The target is a DUF1844 domain-containing protein from Desulfurella, and the sequence used here may be just one domain of it. The binding site is mostly helical, with a short stretch of loop.

Target sequence: MTFEEFILSVAGGAYVQLGIVEDPFDNTKKIDLDMAKASIELLEMLKEKTKNNLTKDEQDLIDSIIYDLNEKYNEKQNKQVRQ

The binder is a 126-residue nanobody, with this starting sequence: QVQLQESGGGLVQAGGSLTLSCAVSGLSISGYEVGWFRQAPGKEREFVAAIEPVGDPTYYTDSVKGRFTISRDNAKNTVFLQMNSLKPEDTAVYYCAAVRRFYDDDYSDADGYKYWGQGTQVTVSS

The two are predicted to dock like this:
């Protein structure tokens, strides 16, 4: 398993928890913002622990995924607050 | 330097099959959205298929659904387009394209892709 494969796997879980991707067990879309946030925080921790040890492409990948997940998290959080 | 190189095109009879390959250098395709587009003479470039970087969901234009399959092999850094049951209307130059993007509804918009190959000709005779 490469670093990229691992990061994409964690991101996939977060996309499911944001309701963007269907749950692979039941093919439904459900939102769990607490779990989504935990997955994003895991990626942020991995980014910090691997600081100065990533290739340019690996760094760009984890930065781009964290950015995208935060954008989608904020969008989903705003929709749940607004009625 | 990023390079996308298509191969596997050629002349085939209607009902036949071809496999197109897009070999990529300068980036790892596992983190990129990759699409196939095609352009027939006198027509605009049109979307054929795309594969997303997370979970590998695939998308197809309606005219190729059930006949074409996009897939990727991350170990070879290569994306494939398996084309079955080919028709004369599939005749075109086929291009692969890539962009770092995740779950975006614009996968069919050629203007959203950053890196492009030079294309490979597919000709389907009746």
């Amino acid at each position: 398993m490469t670093f990229e494969e691992f990061i994409l796997s964690v991101a996939g879980g977060a996309y499911v928890q944001l309701g963007i991707v269907e749950d692979p067990f039941d093919n439904t879309k459900k939102i769990d913002l607490d779990m989504a946030k935990a997955s994003i925080e895991l990626l942020e921790m991995l980014k910090e622990k691997t600081k100065n040890n990533l290739t340019k492409d690996e760094q760009d990948l984890i930065d781009s995924i964290i950015y995208d997940l935060n954008e989608k998290y904020n969008e989903k959080q705003n929709k749940q607050v607004r009625q | 330097q990023v390079q996308l190189q298509e191969s596997g095109g050629g002349l085939v009879q209607a009902g036949g099959s071809l496999t197109l390959s897009c070999a990529v250098s300068g980036l790892s395709i596992s983190g990129y959205e990759v699409g196939w587009f095609r352009q027939a003479p006198g027509k605009e470039r049109e979307f054929v298929a795309a594969i997303e970087p997370v979970g590998d969901p695939t998308y197809y234009t309606d005219s190729v659904k059930g006949r074409f399959t996009i897939s990727r092999d991350n170990a070879k850094n290569t994306v494939f387009l398996q084309m079955n049951s080919l028709k004369p209307e599939d005749t075109a130059v086929y291009y692969c394209a890539a962009v770092r993007r995740f779950y975006d509804d614009d996968y069919s918009d050629a203007d959203g892709y950053k890196y492009w190959g030079q294309g490979t000709q597919v000709t389907v005779s009746s």

Residues are numbered sequentially along each chain, without an antibody numbering scheme. The site comprises target E4, L8, A11, G12, Y15, V16, D57, D60, L61, S64, I65, D68 and K72 in helices, and I20 and V21 in a loop. All structures and outcomes here are computed, and none comes from an experiment.

Each variant is built on the best design so far and compared with it. Substitutions always refer to the binder.

## Variant 1

Problem: How does S28->H + V54->S, in CDR1 and CDR2, compare with the start?

Solution: It is a far poorer predicted binder. Binder S28 originally hydrogen-bonds to target E4 and, through its backbone, D57, while binder V54 rests against target Y15. The variant cannot be placed reliably. Either a crowding histidine or the loss of valine's nonpolar surface could be responsible.

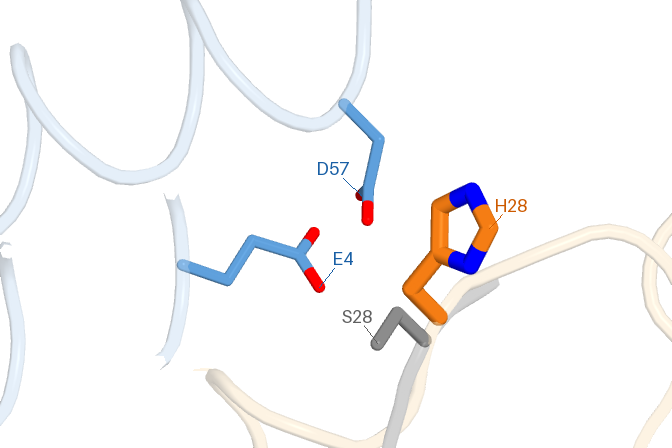
S28->H is laid onto the earlier pose near target E4 and D57, with the old side chain gray, the new one orange and target residues blue. These views use one predicted model apiece and draw its polar contacts as dashes; the text counts only contacts that most of the models share.

## Variant 2

Problem: What does Y103->K do in CDR3?

Solution: The predicted effect is strongly negative. The tyrosine lies against target Y15, I20 and V21, and with lysine no dependable pose emerges. This largely nonpolar patch probably accommodates a charge badly.

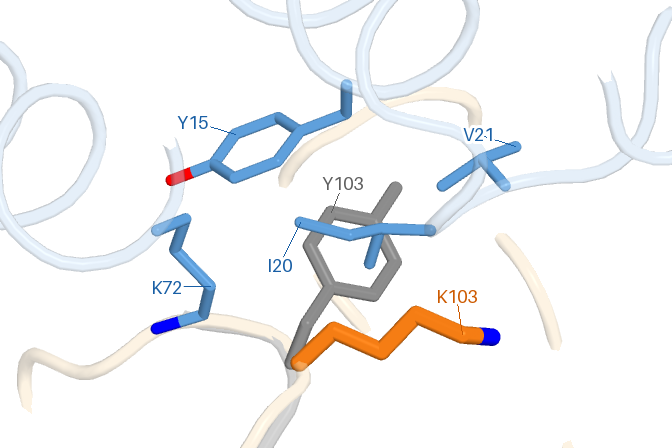
Y103->K is shown with target Y15, I20, V21 and K72.

## Variant 3

Problem: How does the CDR1 pair S28->G + G31->S fare?

Solution: It ranks worse. Binder G28 loses the hydrogen bonds to target E4 and D57. Binder S31 gains one to E4, where glycine only grazed target L8 and L61, but binder R100 stops packing against target D60 and S64. The new bond apparently fails to cover these losses.

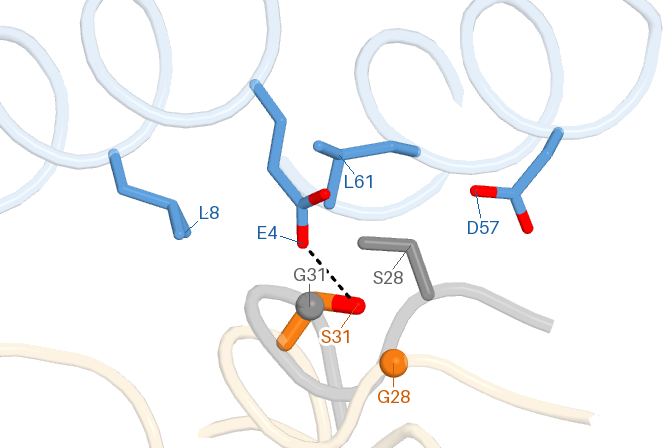
G31->S and S28->G appear with target E4, L8, D57 and L61.

## Variant 4

Problem: What follows from G31->L + F102->W, in CDR1 and CDR3?

Solution: The variant underperforms badly in silico. Binder F102 sits against target L61, S64, I65 and D68, with a backbone hydrogen bond to K72. Both substitutions add bulk, and the resulting pose is uncertain, so crowding at either position is plausible.

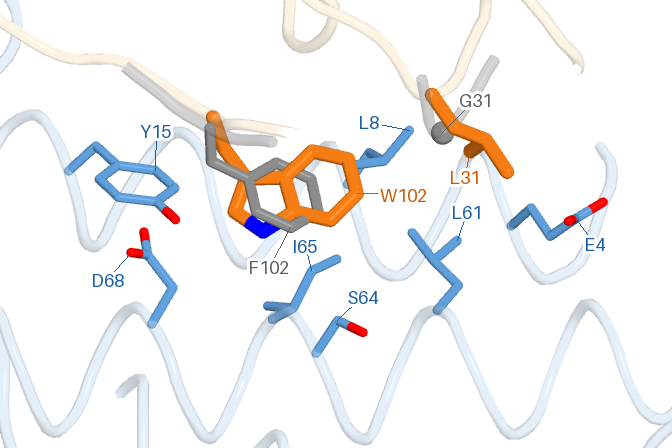
F102->W and G31->L are shown among target E4, L8, Y15, L61, S64, I65 and D68.

## Variant 5

Problem: Where does S28->T + Y32->R, both in CDR1, rank?

Solution: It ranks far worse. Binder Y32 only brushes target D57 and D60, so arginine might seem a natural partner for those acids, and threonine retains the hydroxyl of binder S28. Yet no reliable pose is found, and the earlier contacts do not explain why.

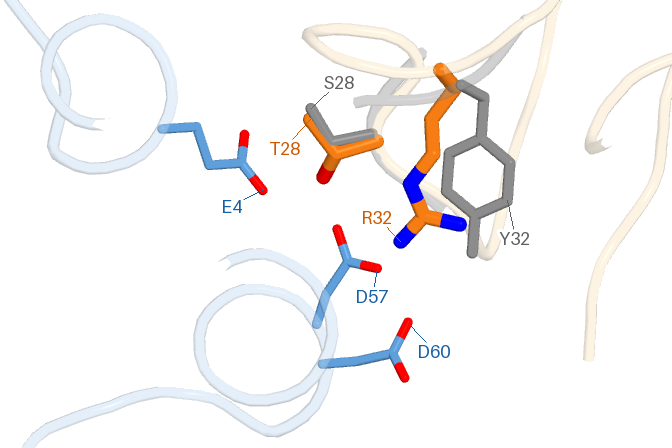
Y32->R and S28->T are overlaid on the earlier pose beside target E4, D57 and D60.

## Variant 6

Problem: What is the effect of V54->I + Y103->F, in CDR2 and CDR3?

Solution: This is a better predicted binder, and both substitutions are carried forward. Binder I54 keeps target Y15 and also reaches L8, while binder F103 covers target Y15, I20 and V21 as tyrosine did. Binder S28 loses its backbone bond to target D57, and binder F102 leaves target L61. A closer nonpolar match probably outweighs those losses, though neither substitution can be credited alone.

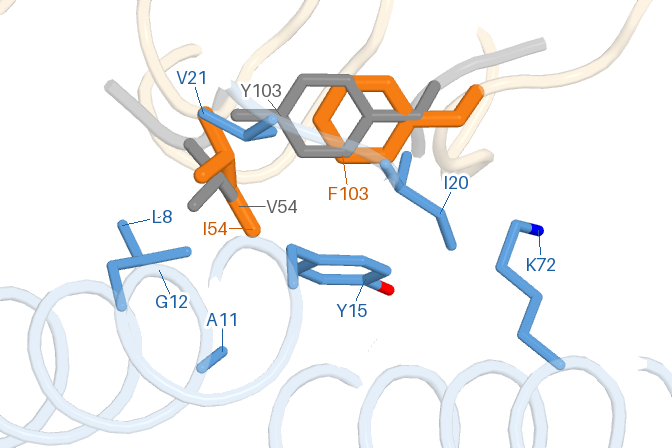
Y103->F and V54->I appear with target L8, A11, G12, Y15, I20, V21 and K72.

## Variant 7

Problem: How does I54->T + F102->V compare?

Solution: It is a much poorer predicted binder, with no trustworthy pose. Threonine brings a hydroxyl to where isoleucine met target L8 and Y15. Valine may be too short to span target S64, I65 and D68 as the ring did.

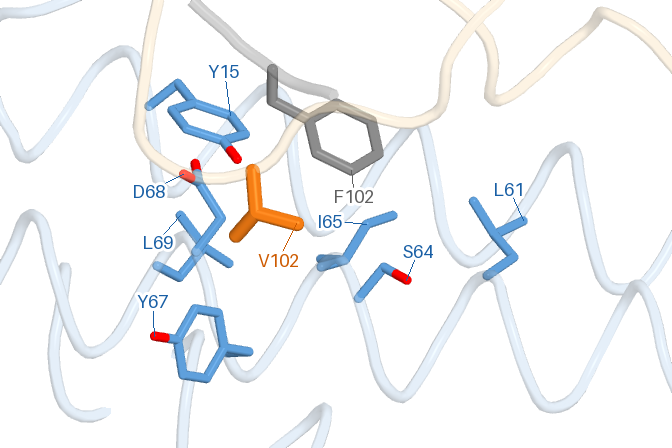
F102->V is laid onto the earlier pose near target Y15, L61, S64, I65 and D68.

## Variant 8

Problem: What happens with F102->L + F103->Q in CDR3?

Solution: The predicted effect is large and negative. Binder L102 keeps target S64 and I65 but loses D68 and the backbone bond to K72. Binder Q103 retains only target Y15, giving up I20 and V21. Binder S28 trades its bond to target E4 for a backbone bond to D57. Thinner coverage by CDR3 is a likely cause.

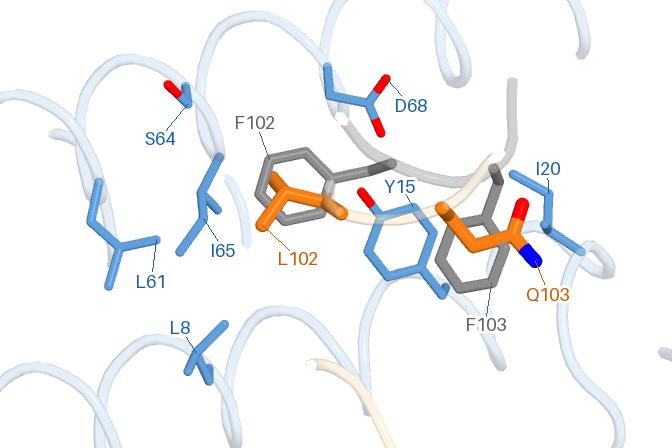
F102->L and F103->Q are shown with target L8, Y15, I20, L61, S64, I65 and D68.

## Variant 9

Problem: What does F103->A do alone?

Solution: It ranks about the same and is not adopted. Alanine touches target Y15 but no longer I20 or V21. Binder F102 regains target L61 while losing its bond to K72, binder I54 leaves target L8, and binder S28 regains target D57 while merely resting against E4. The ring at 103 thus seems dispensable, which suggests that lysine's problem was more than the missing ring.

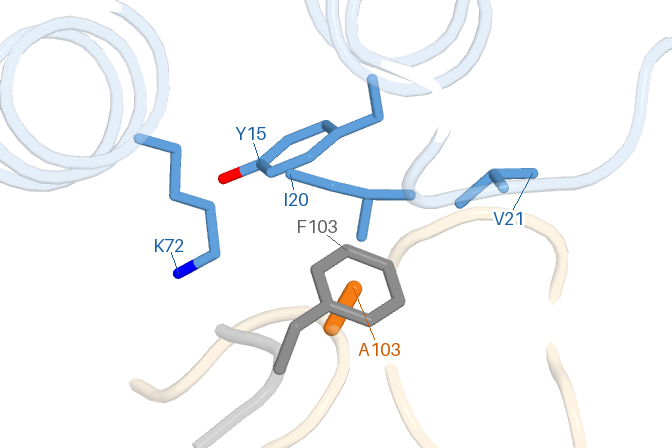
F103->A appears with target Y15, I20, V21 and K72.

## Variant 10

Problem: How does I54->Y + R100->N, in CDR2 and CDR3, perform?

Solution: It underperforms severely in silico, and its placement is uncertain. Binder R100 forms salt bridges with target D57 and D60 and lies along D60, L61 and S64. Asparagine has neither that charge nor that reach, and tyrosine may be too large for the space by target L8 and Y15.

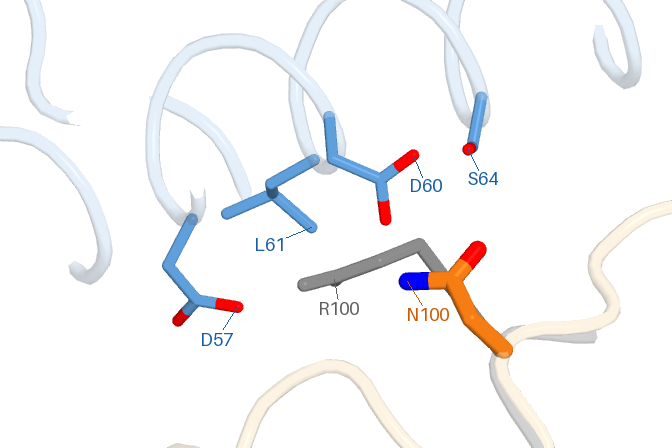
R100->N is overlaid on the earlier pose with target D57, D60, L61 and S64.

## Variant 11

Problem: What comes of S28->R + R100->K?

Solution: The predicted effect is roughly neutral, so the best design so far stays. Binder K100 loses arginine's salt bridges and just skims target S64. However, binder R28 turns serine's hydrogen bond to target E4 into a salt bridge and contacts D57. Binder S30 adds packing against target E4, and binder I54 against target A11 and I65. These gains may offset the loss, so lysine is not shown to be an equal replacement.

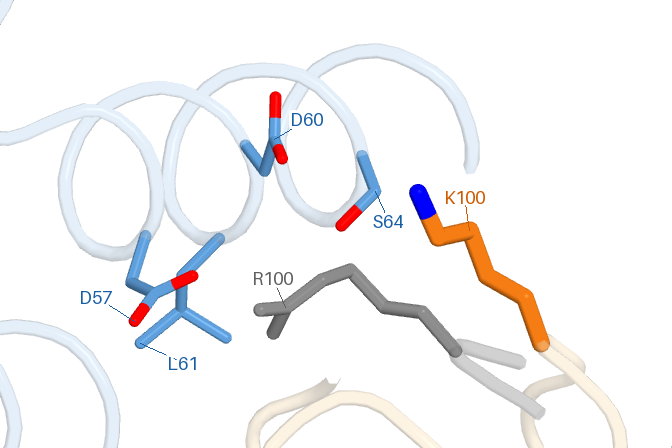
R100->K is shown with target D57, D60, L61 and S64.

## Variant 12

Problem: Where does I54->K + R100->F rank?

Solution: It ranks much worse and has no dependable pose. Lysine puts a charge by target L8 and Y15, while phenylalanine removes the charge that paired with target D57 and D60. Either mismatch might be enough.

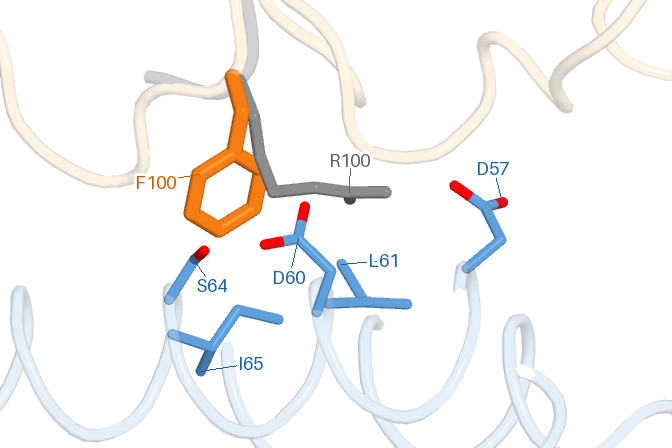
R100->F is laid onto the earlier pose near target D57, D60, L61, S64 and I65.

## Variant 13

Problem: How does G31->M + I54->F fare?

Solution: This is a far poorer predicted binder, which cannot be positioned with confidence. Both new side chains are nonpolar, but methionine adds bulk where glycine grazed target L8 and L61, and phenylalanine is broader than the isoleucine against L8 and Y15. Size may be the obstacle.

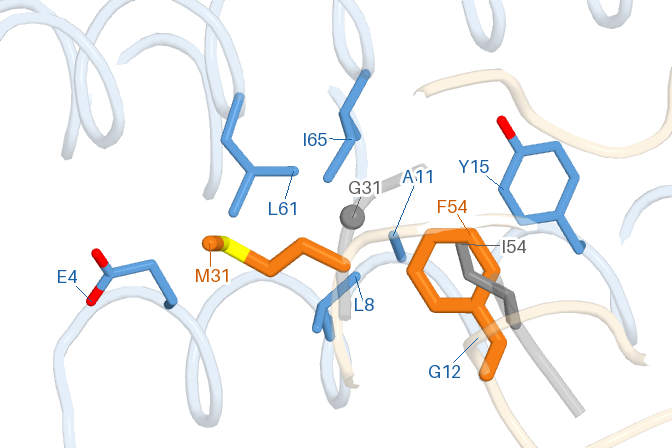
I54->F and G31->M appear with target E4, L8, A11, G12, Y15, L61 and I65.

## Variant 14

Problem: What does V34->A + G55->L, in CDR1 and CDR2, do?

Solution: It outperforms the best design so far in silico, and both substitutions are kept. Binder G55 had no lasting contact, whereas leucine reaches target V21 and P24. Binder S28 also recovers its backbone bond to target D57. The added nonpolar contact is a plausible cause, but position 34, which has no steady target contact before or after, could contribute indirectly.

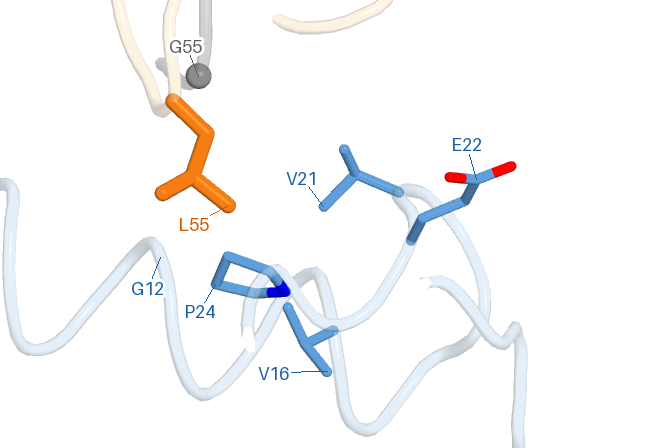
G55->L is shown with target G12, V16, V21, E22 and P24.

## Variant 15

Problem: What is the effect of L55->K + R100->L?

Solution: The predicted effect is sharply negative, and the pose is unreliable. Lysine brings a charge to nonpolar target V21 and P24. Leucine at 100 can supply neither arginine's salt bridge to target D57 nor its hydrogen bond to that residue's backbone. The two effects cannot be separated.

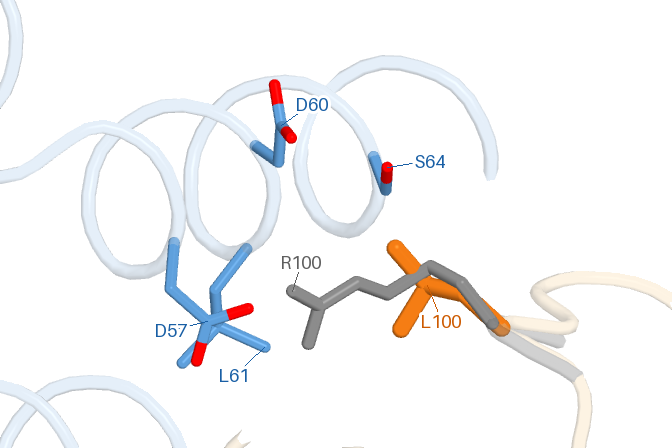
R100->L is overlaid on the earlier pose beside target D57, D60, L61 and S64.

## Variant 16

Problem: How does S30->N + F102->S, in CDR1 and CDR3, compare?

Solution: It ranks far worse, without a convincing pose. In the best design so far, binder S30 only brushes target E4 and L8, while binder F102 spans target Y15, S64, I65 and D68. Losing the ring seems the likelier cause, though it is not tested alone.

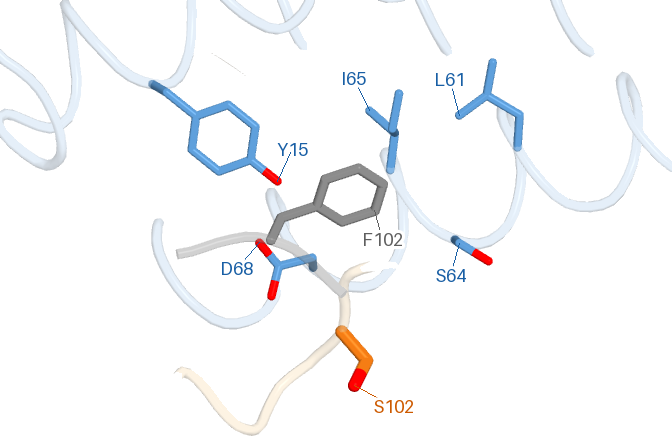
F102->S is laid onto the earlier pose with target Y15, L61, S64, I65 and D68.

## Variant 17

Problem: What follows from S28->M + F103->E?

Solution: It is a poorer predicted binder. Binder M28 keeps the backbone bond to target D57 and rests against E4. Binder E103 holds target Y15 and I20 but loses V21, and binder F102 loses its bond to target K72. Binder I54, L55 and F102 gain target A11, G12 and L61 respectively, but a charge on the nonpolar patch may cost more.

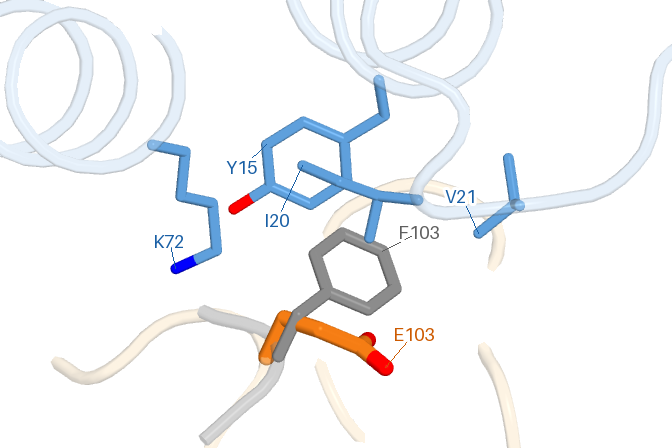
F103->E appears with target Y15, I20, V21 and K72.

## Variant 18

Problem: What does D56->L do in CDR2?

Solution: The predicted effect is positive, and the substitution is kept. Neither side chain has a steady target contact, yet binder I54 gains target A11, binder L55 gains target G12, and binder F102 gains target L61. The benefit looks indirect, perhaps from a reshaped loop or less negative charge near an acidic target.

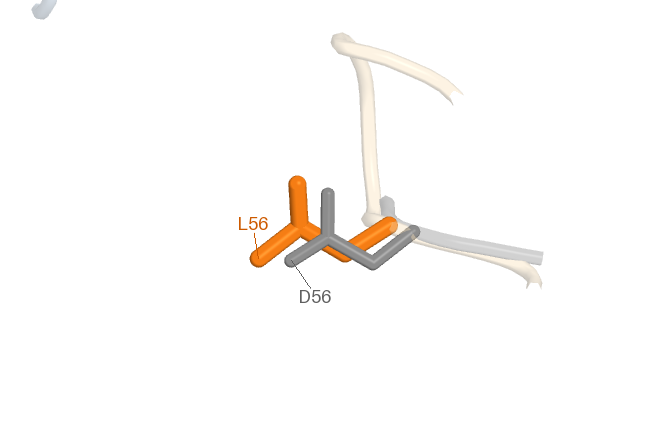
D56->L is shown with no target residue close enough to be drawn.

## The resulting design

Variant 18 is the best overall, carrying V34->A + V54->I + G55->L + D56->L + Y103->F. It is a far better predicted binder than the start, and its interface is modelled with confidence.

Final sequence: QVQLQESGGGLVQAGGSLTLSCAVSGLSISGYEAGWFRQAPGKEREFVAAIEPILLPTYYTDSVKGRFTISRDNAKNTVFLQMNSLKPEDTAVYYCAAVRRFFDDDYSDADGYKYWGQGTQVTVSS

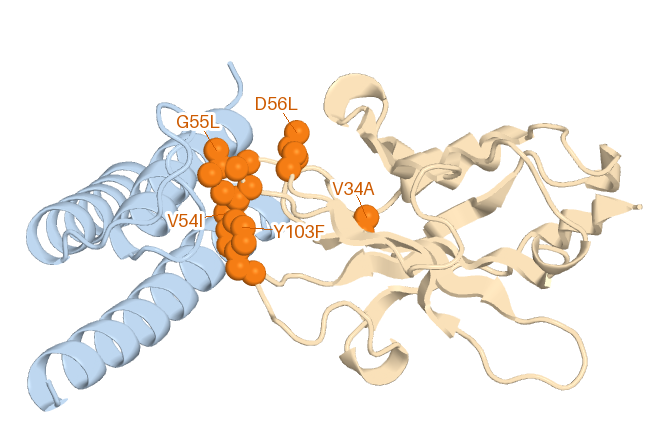
The whole final complex has the target in pale blue, the binder in pale orange and side chains that differ from the start as orange spheres.

## What this target wants

The predictions favor nonpolar side chains over the target's nonpolar surface. In CDR2, that means medium-sized aliphatic residues: binder I54 against target L8, A11 and Y15, and binder L55 against target G12 and V21. Leucine is also preferred to aspartate at 56, despite making no steady contact. In CDR3, binder F102 spans target Y15, L61, S64, I65 and D68, with its backbone bonded to K72. Binder F103 covers target Y15, I20 and V21, although alanine does about as well there.

The acidic part of the site appears to want positive charge and hydrogen-bond donors. Binder R100 pairs with target D57 and D60, binder S28 bonds to target E4 and D57, binder S30 to E4, and binder Y32 to D57.

The predictions disfavor charge at binder position 103, most clearly lysine. They also argue against polar or aromatic residues at 54, bulk at 31, an uncharged residue at 100 and replacing F102, though these warnings all rest on paired substitutions and are less certain.